The starting design is an antibody Fv modelled against a bacterial acylphosphatase, with both of its chains resting on the target.

Target sequence: MTDVHHETIIFSGHVQGVGFRYSTLQIAKEFEVAGFVRNLPDGRVHVEVEGRADEIEAFVAMIHERMHGLVRKTERSSDRRPRQFTGFMIR

Starting design: VH: EVQLVESGGGLVQPGGSLRLSCAASGFTFSYYLMNWVRQAPGKGLEWVGQIDTKSINYTTHYAESVKGRFTISRDDSKNSLYLQMNSLKTEDTAVYYCAREPLLVGGFEYWGQGTTVTVSS VL: DIVMTQTPLSLSVTPGQPASISCKSSQSLQELDNNYFLNWVLQKPGQSPQRLIYEASNRESGVPDRFSGSGSGTDFTLKISRVEAEDVGVYYCMQTDTLLTFGQGTKLEIK

Modelled complex:
Amino acid sequence: MTDVHHETIIFSGHVQGVGFRYSTLQIAKEFEVAGFVRNLPDGRVHVEVEGRADEIEAFVAMIHERMHGLVRKTERSSDRRPRQFTGFMIR
Amino acid sequence: EVQLVESGGGLVQPGGSLRLSCAASGFTFSYYLMNWVRQAPGKGLEWVGQIDTKSINYTTHYAESVKGRFTISRDDSKNSLYLQMNSLKTEDTAVYYCAREPLLVGGFEYWGQGTTVTVSS
Amino acid sequence: DIVMTQTPLSLSVTPGQPASISCKSSQSLQELDNNYFLNWVLQKPGQSPQRLIYEASNRESGVPDRFSGSGSGTDFTLKISRVEAEDVGVYYCMQTDTLLTFGQGTKLEIK
Repeated sequence: MTDVHHETIIFSGHVQGVGFRYSTLQIAKEFEVAGFVRNLPDGRVHVEVEGRADEIEAFVAMIHERMHGLVRKTERSSDRRPRQFTGFMIR
Repeated sequence: EVQLVESGGGLVQPGGSLRLSCAASGFTFSYYLMNWVRQAPGKGLEWVGQIDTKSINYTTHYAESVKGRFTISRDDSKNSLYLQMNSLKTEDTAVYYCAREPLLVGGFEYWGQGTTVTVSS
Repeated sequence: DIVMTQTPLSLSVTPGQPASISCKSSQSLQELDNNYFLNWVLQKPGQSPQRLIYEASNRESGVPDRFSGSGSGTDFTLKISRVEAEDVGVYYCMQTDTLLTFGQGTKLEIK
């Protein structure tokens, strides 16, 4: 059993009602990552993502590049764990 | 086999308190959001509240009808979900269900059998 | 809060005949062409609720193919092509976009 790099990511800012989840899904298709994106009731966006650490870093960097001006804060935490996701989806 | 078993229901007077438990087995409990749903006699289903996973610090949300009176908690090491009900009212009389909610697809693919709470003078 | 409105609230059907239940939401439950935040739940007499349909149209495992879900935006429909005796119960739509909200329920009876 191979553990994968996993991150929990919280985006704050003008991140709901602006196509953020859709854009995140489209960006995820450009990288070898799996997980989900969802809106939180408090106006933040929650991402869980698995993959190689360099793929996850590039995925997050692309979100910041393409969503320029919408994200005020990005909170990240990481661990290694057995794979739980097989694709990337909006939740 | 996924199992959710509620307990702790009973008869209580208005203004009283009661604590419900939901024991989970057959899956990795910490990976799921957990919810309480209730059903008053002869009435429809009403969502009560939700507790998220450790990844966002077990954040809770409640229906307006119970906010400030009910508290949801979980203990991932014991595979257990809890509902603390304070300041109970007669309209809180219902069967209470716990329900498992996957991170990837919203909604409840597994429900417990329910525990009955009766709030009566 | 997202309000979920079901019609009809009660339905009496001759066995073998079709049934249709409408669910309307106060705001769109659709993110993309194929992402829907709408479930259908059945509660049979004396039983706990059980999920029938998720993401508007996907049948839960073990649900017969006579059940189908459809719809988009704010308007969703559950159809039963031929009602059978075991289909009696109360059907709820439920939104999963912002927290969770149930419709009022539709009681299905056999006449």

None of these binders has been made or assayed, so every structure and binding effect is a prediction. Binder residues carry H: (heavy) or L: (light) and are numbered sequentially along each chain; residues without a prefix are the target's.

Acidic side chains meet the target's arginines: H:Asp52 pairs with Arg38, H:Glu101 with Arg91, and L:Glu31 and L:Asp97 with Arg21. Around these salt bridges, H:Ile56 lies against Leu40 and His46, H:Leu104 against Phe36, Phe85 and Met89, and L:Leu32 against Tyr22 and Ile90. Each mutant is compared with the parent sequence, meaning the best design so far.

## H:I56H

Does H:I56H leave binding intact? No, predicted binding is severely impaired. The isoleucine in CDR-H2 rests on Leu40 and His46, whereas the mutant cannot be placed reliably on the target. A flat, polar imidazole probably substitutes poorly for a branched hydrocarbon here.

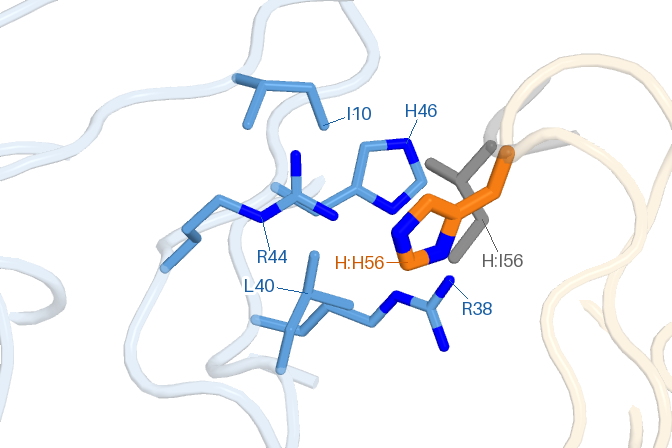
H:I56H laid onto the parent's pose, with the old side chain gray, the new one orange, and target residues including Leu40 and His46 blue. These views use one predicted model apiece and draw its polar contacts as dashes; a bond that most other predictions lack is treated as absent in the text.

## L:F37S

Is binding worse or better with L:F37S? Neither; the prediction is about level, and the parent sequence stays. The phenylalanine in CDR-L1 covers Ile90 and Arg91, while serine makes no lasting contact. Arg21 loses its salt bridges to L:Glu31 and L:Asp97 but gains a hydrogen bond from L:Gln30 and packing from L:Leu32, which may compensate.

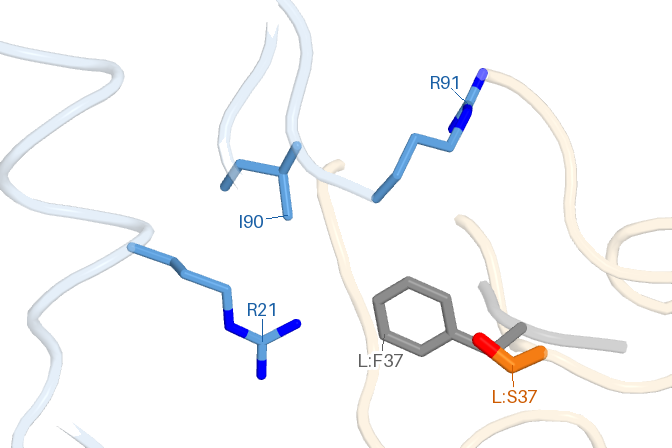
L:F37S beside Arg21, Ile90 and Arg91.

## H:D52Q

Were the binder to carry H:D52Q, how would it fare? It is predicted to do far worse than the parent sequence. The CDR-H2 aspartate forms a salt bridge with Arg38, and with glutamine no dependable pose emerges. An amide can hydrogen-bond but cannot offset arginine's charge, which is the likely problem.

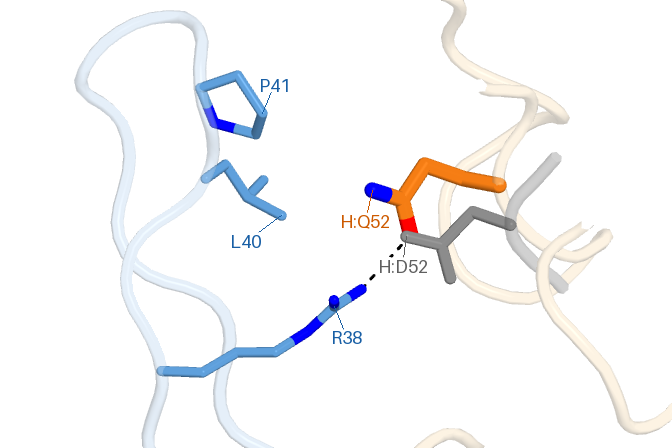
H:D52Q with Arg38, Leu40 and Pro41.

## H:G106D

Could H:G106D boost affinity? No, it is expected to reduce it. This CDR-H3 glycine just grazes Arg91, so an acid might seem a natural partner, yet the mutant finds no convincing placement. Perhaps the loop needs glycine's flexibility or lacks room for a side chain.

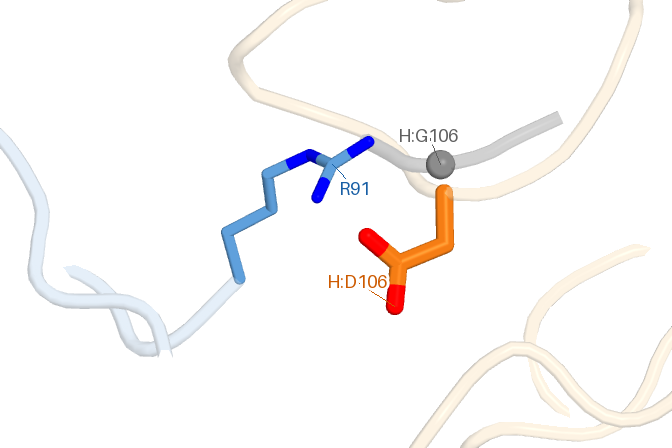
H:G106D near Arg91.

## L:L32G

Which word fits L:L32G: beneficial, detrimental or neutral? Beneficial, by a large predicted margin. Glycine gives up the leucine's packing on Tyr22 and Ile90 and only skims Tyr22. Its CDR-L1 neighbours gain, however: L:Glu31 now lies against Tyr22 and hydrogen-bonds to its backbone, and L:Asn35 reaches Ile90. Removing the side chain seems to let the loop settle closer. L:L32G joins the parent sequence.

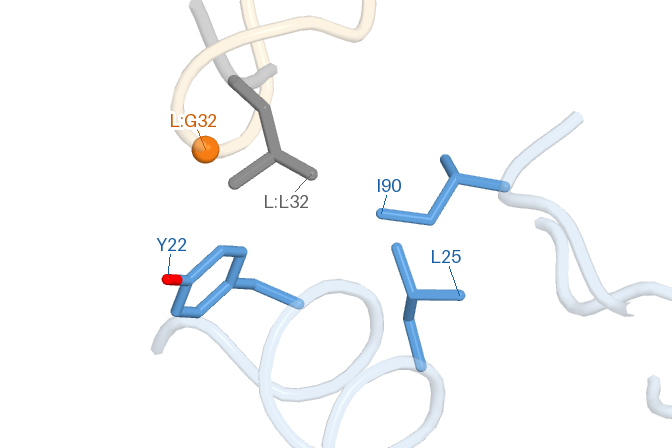
L:L32G with Tyr22, Leu25 and Ile90.

## H:L104Y and L:F37I

Would you say H:L104Y with L:F37I makes a better or a worse binder? A far worse one, as modelled. In CDR-H3, tyrosine meets the same Phe36, Phe85 and Met89 as leucine does. L:Ile37 hardly reaches Arg21, Ile90 and Arg91, all of which the phenylalanine covers in this parent. Either a crowded hydrophobic patch or thinner light-chain packing could be responsible.

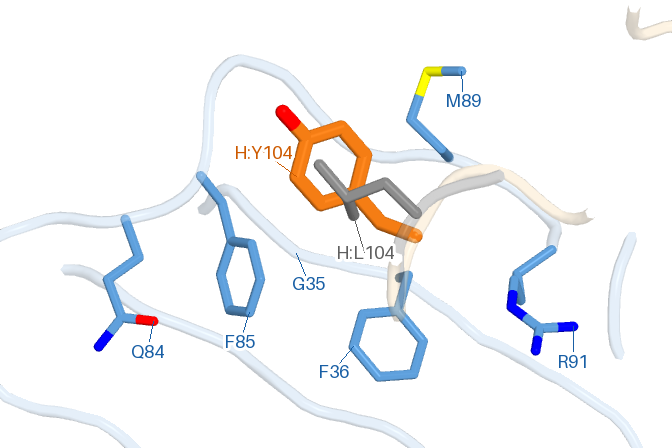
H:L104Y among target residues including Phe36, Phe85 and Met89.

## H:D52E and H:L104N

Do H:D52E and H:L104N together leave binding intact? Yes, predicted binding is essentially untouched, though neither is kept. Glutamate preserves the salt bridge to Arg38, supporting the idea that charge is what matters there. Asparagine holds on to Met89 but loses Phe36 and Phe85, and H:Leu103 also leaves Phe36. The contacts do not explain why so much lost packing costs so little.

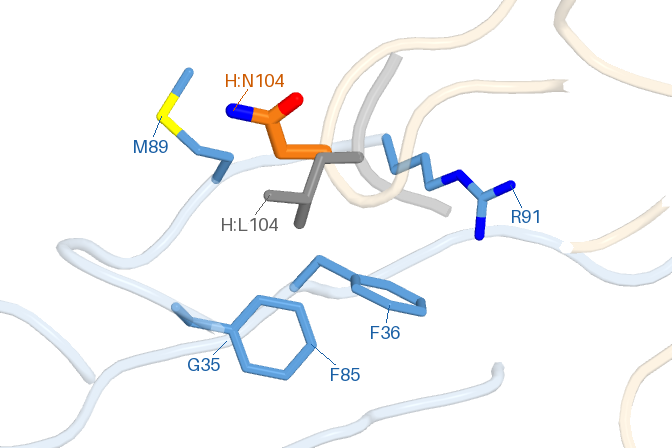
H:L104N near Phe36, Phe85, Met89 and Arg91.

## H:Y31R

Is binding worse or better with H:Y31R? Neither; it is computed to be much the same. The CDR-H1 tyrosine leans on Gln84, which arginine merely brushes. That contact appears to contribute little, and the parent sequence keeps its tyrosine.

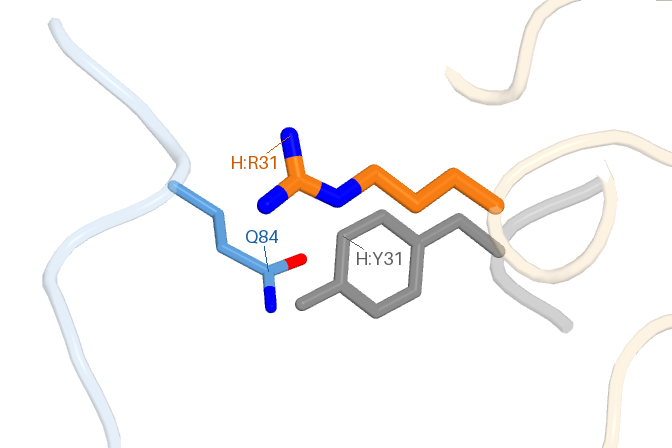
H:Y31R beside Gln84.

## H:I56T and L:T98W

How would a binder carrying H:I56T and L:T98W fare against the parent sequence? Far worse, the prediction says. In the parent, H:Ile56 sits against His46, and L:Thr98 in CDR-L3 has no consistent contact; the mutant has no trustworthy pose. Another polar replacement for the isoleucine is suspect, but the bulky tryptophan could equally be the cause.

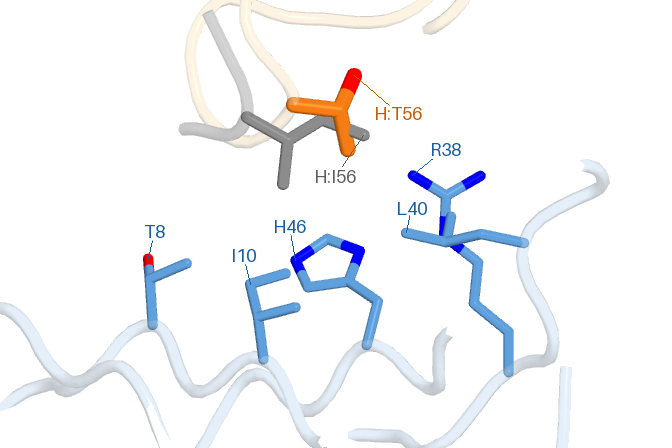
H:I56T with Thr8, Ile10, Arg38, Leu40 and His46.

## H:G106L

Could H:G106L strengthen binding? No, it is predicted to weaken it greatly. Leucine presses against Arg91, which glycine scarcely reaches, while H:Glu101 loses its own packing on that arginine. With both an acidic and a hydrophobic replacement faring worse, this position seems to need glycine's small size or backbone freedom.

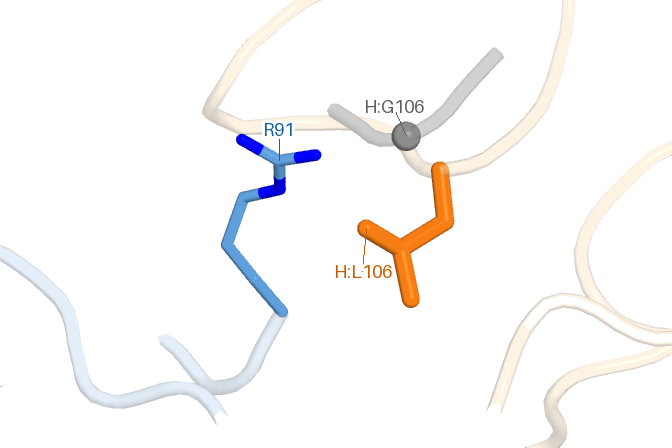
H:G106L next to Arg91.

## H:S55R

Is H:S55R beneficial, detrimental or neutral? Detrimental to modelled binding. The CDR-H2 serine hydrogen-bonds to Glu48. Arginine makes a salt bridge there and packs against His46, but it also brings its positive charge close to Arg81, and H:Tyr31 comes off Gln84. Repulsion or sheer bulk may outweigh the new pairing.

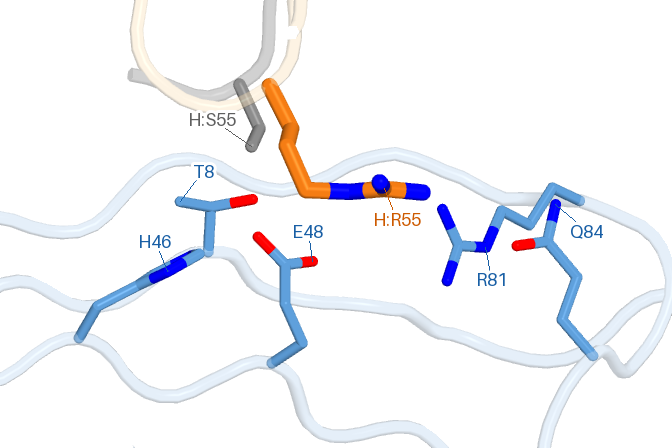
H:S55R among target residues including His46, Glu48 and Arg81.

## H:L33I and L:G32D

Do you judge that H:L33I with L:G32D gives a better or a worse binder? A worse one, by prediction. Each new side chain firms up a faint contact, the CDR-H1 isoleucine with Arg91 and the aspartate with Tyr22. Meanwhile CDR-H3 loosens: Arg91 loses packing from H:Glu101 and the backbone hydrogen bond from H:Leu103, and H:Leu104 leaves Phe36. These losses may dominate, though neither mutation can be singled out.

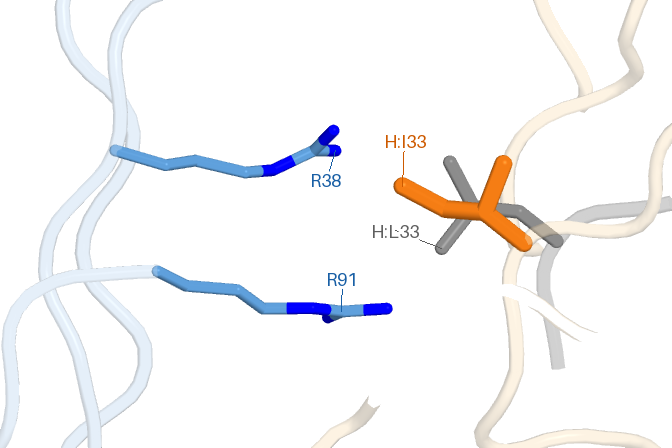
H:L33I with Arg38 and Arg91.

## L:F37Y and L:D97K

Does binding survive L:F37Y and L:D97K intact? No, it is predicted to suffer. Tyrosine adds a hydrogen bond to the backbone of Arg91 but gives up packing on Arg21 and Ile90, and H:Pro102 loses its backbone bond to Arg91. In CDR-L3, lysine forfeits the aspartate's salt bridge to Arg21 and finds no steady partner. Reversing a charge beside an arginine is a plausible cost, though the pair does not isolate it.

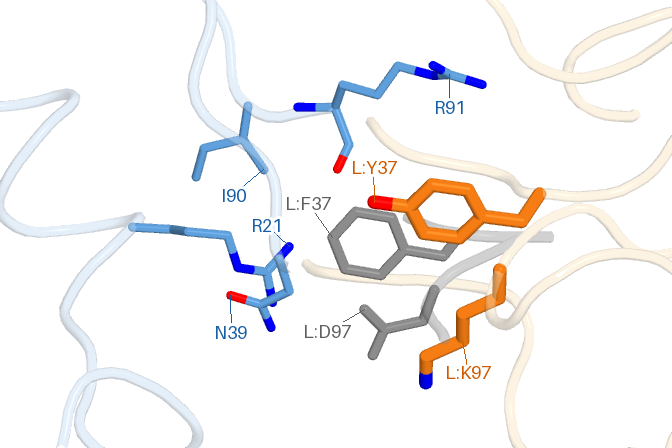
L:F37Y and L:D97K with Arg21, Asn39, Ile90 and Arg91.

## H:L33Y

Is binding worse or better with H:L33Y? Worse, as computed. Leucine makes only glancing contact with Arg38 and Arg91, whereas tyrosine packs against both and hydrogen-bonds to Arg38. These contacts look favorable and do not account for the result.

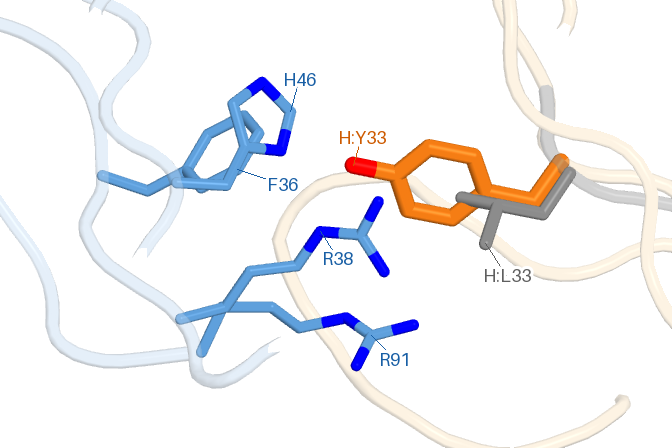
H:L33Y beside Phe36, Arg38, His46 and Arg91.

## H:S55F and L:G32N

Were the binder to carry H:S55F and L:G32N, how would it compare? It is expected to fall below the parent sequence. Phenylalanine trades the serine's hydrogen bond to Glu48 for packing on His6, Thr8, Glu48 and Arg81, and asparagine puts a side chain back against Tyr22. Covering charged groups with a nonpolar ring may be costly, and so may refilling the space glycine leaves.

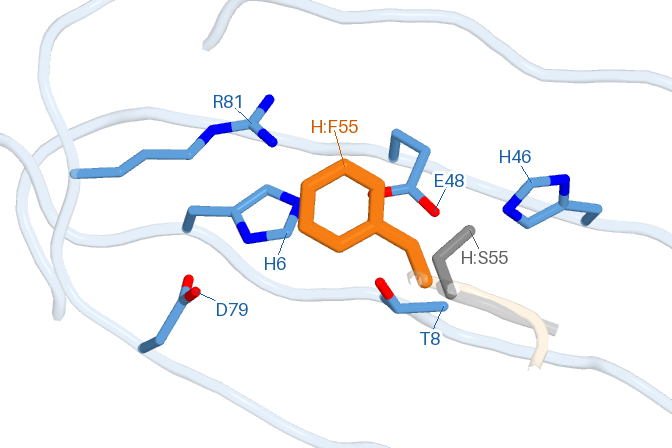
H:S55F among target residues including His6, Thr8, Glu48 and Arg81.

## L:L99G

Could L:L99G boost affinity? Yes, it is predicted to. The CDR-L3 leucine rests on Pro41, which glycine only grazes. In exchange, L:Asp97 gains a backbone hydrogen bond to Asn39, and framework residue H:His61 packs against and hydrogen-bonds to Asp42, although some packing on Gln84, Phe85 and Arg91 goes. As in CDR-L1, trimming a leucine seems to help nearby polar groups engage. L:L99G is carried forward alongside L:L32G.

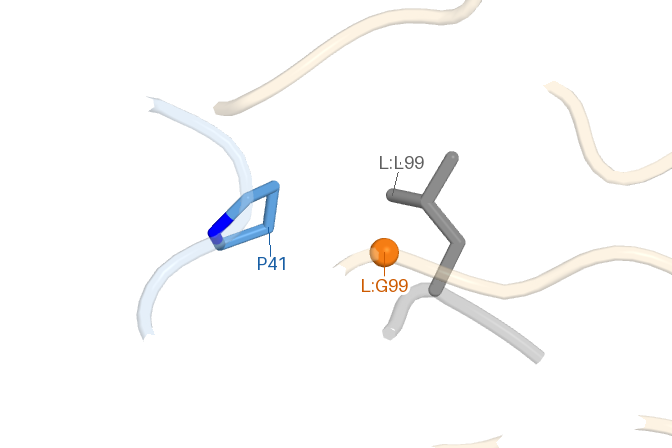
L:L99G next to Pro41.

## H:L33Y and L:L100Y

What would you call H:L33Y with L:L100Y: beneficial, detrimental or neutral? Beneficial, in the prediction. H:Tyr33 again replaces faint contacts with packing on Arg38 and Arg91 and a hydrogen bond to Arg38. L:Tyr100 just reaches Arg91, where leucine has no steady contact. H:Trp47 meets Pro41, and H:Ser55 and H:Ile56 engage Thr8, while H:His61 releases Asp42.

Since H:L33Y alone does worse in an earlier parent, the gain may come from L:L100Y, from the presence of L:Gly99, or from the combination. Both tyrosines enter the parent sequence.

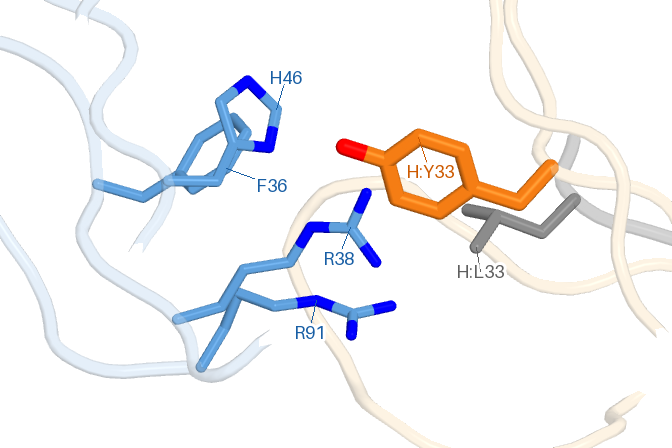
H:L33Y in the double mutant, with Phe36, Arg38, His46 and Arg91.

## L:E31Y and L:D97H

Would you expect a better or a worse binder from L:E31Y with L:D97H? A far worse one is predicted. Both acids form salt bridges with Arg21; L:Glu31 also hydrogen-bonds to the backbone of Arg21 and Tyr22, and L:Asp97 to Asn39. Tyrosine offers only packing on Tyr22 and Ile90, while histidine touches and hydrogen-bonds to Arg21 without a salt bridge. L:Thr98 also loses its bonds to Gln16 and Leu40. Removing both negative charges probably unravels this polar network.

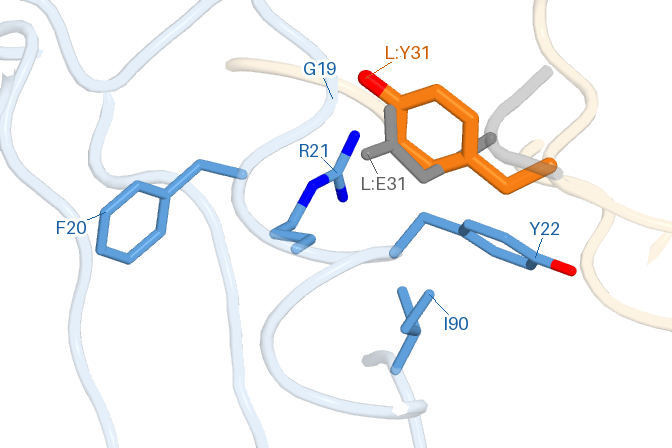
L:E31Y with Gly19, Phe20, Arg21, Tyr22 and Ile90.

## What this target asks of a binder

The best design overall carries L:L32G, L:L99G, H:L33Y and L:L100Y, and is predicted to bind far better than the start.

Final design: VH: EVQLVESGGGLVQPGGSLRLSCAASGFTFSYYYMNWVRQAPGKGLEWVGQIDTKSINYTTHYAESVKGRFTISRDDSKNSLYLQMNSLKTEDTAVYYCAREPLLVGGFEYWGQGTTVTVSS VL: DIVMTQTPLSLSVTPGQPASISCKSSQSLQEGDNNYFLNWVLQKPGQSPQRLIYEASNRESGVPDRFSGSGSGTDFTLKISRVEAEDVGVYYCMQTDTGYTFGQGTKLEIK

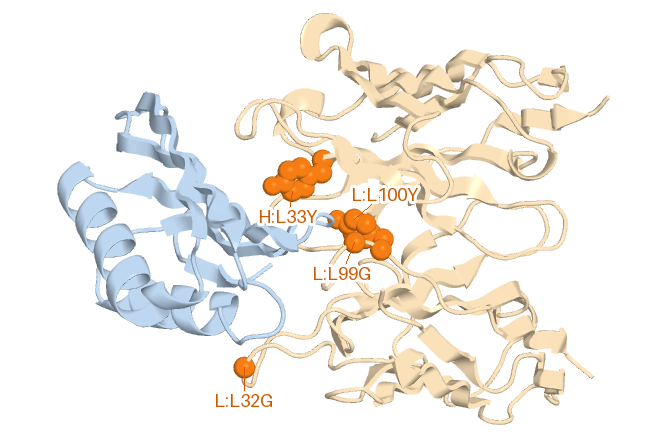
The final complex, with the target pale blue, the binder pale orange, and side chains that differ from the start as orange spheres.

The predictions favor acids facing the target's arginines: L:Glu31 and L:Asp97 at Arg21, and aspartate or perhaps glutamate at H:52 for Arg38. Arg91 is held by H:Glu101 and the CDR-H3 backbone, although that glutamate is never varied. Nearby, the favored choices are hydrophobic isoleucine at H:56, against Leu40 and His46, and a small hydrogen-bonding serine at H:55 for Glu48.

They also favor leaving room, with glycine at L:32, L:99 and H:106. Tyrosine at H:33 comes out ahead only in the company of L:Tyr100 and L:Gly99. H:31 looks tolerant, while H:104 and L:37 accept a smaller polar residue in one setting each, without gain.

The changes to avoid are removing or reversing the charge of the paired acids, making H:56 polar, and adding bulk at H:55 or the glycines. Extra contacts at a mutated position are a poor guide by themselves, so judge each mutation by what happens across the whole interface.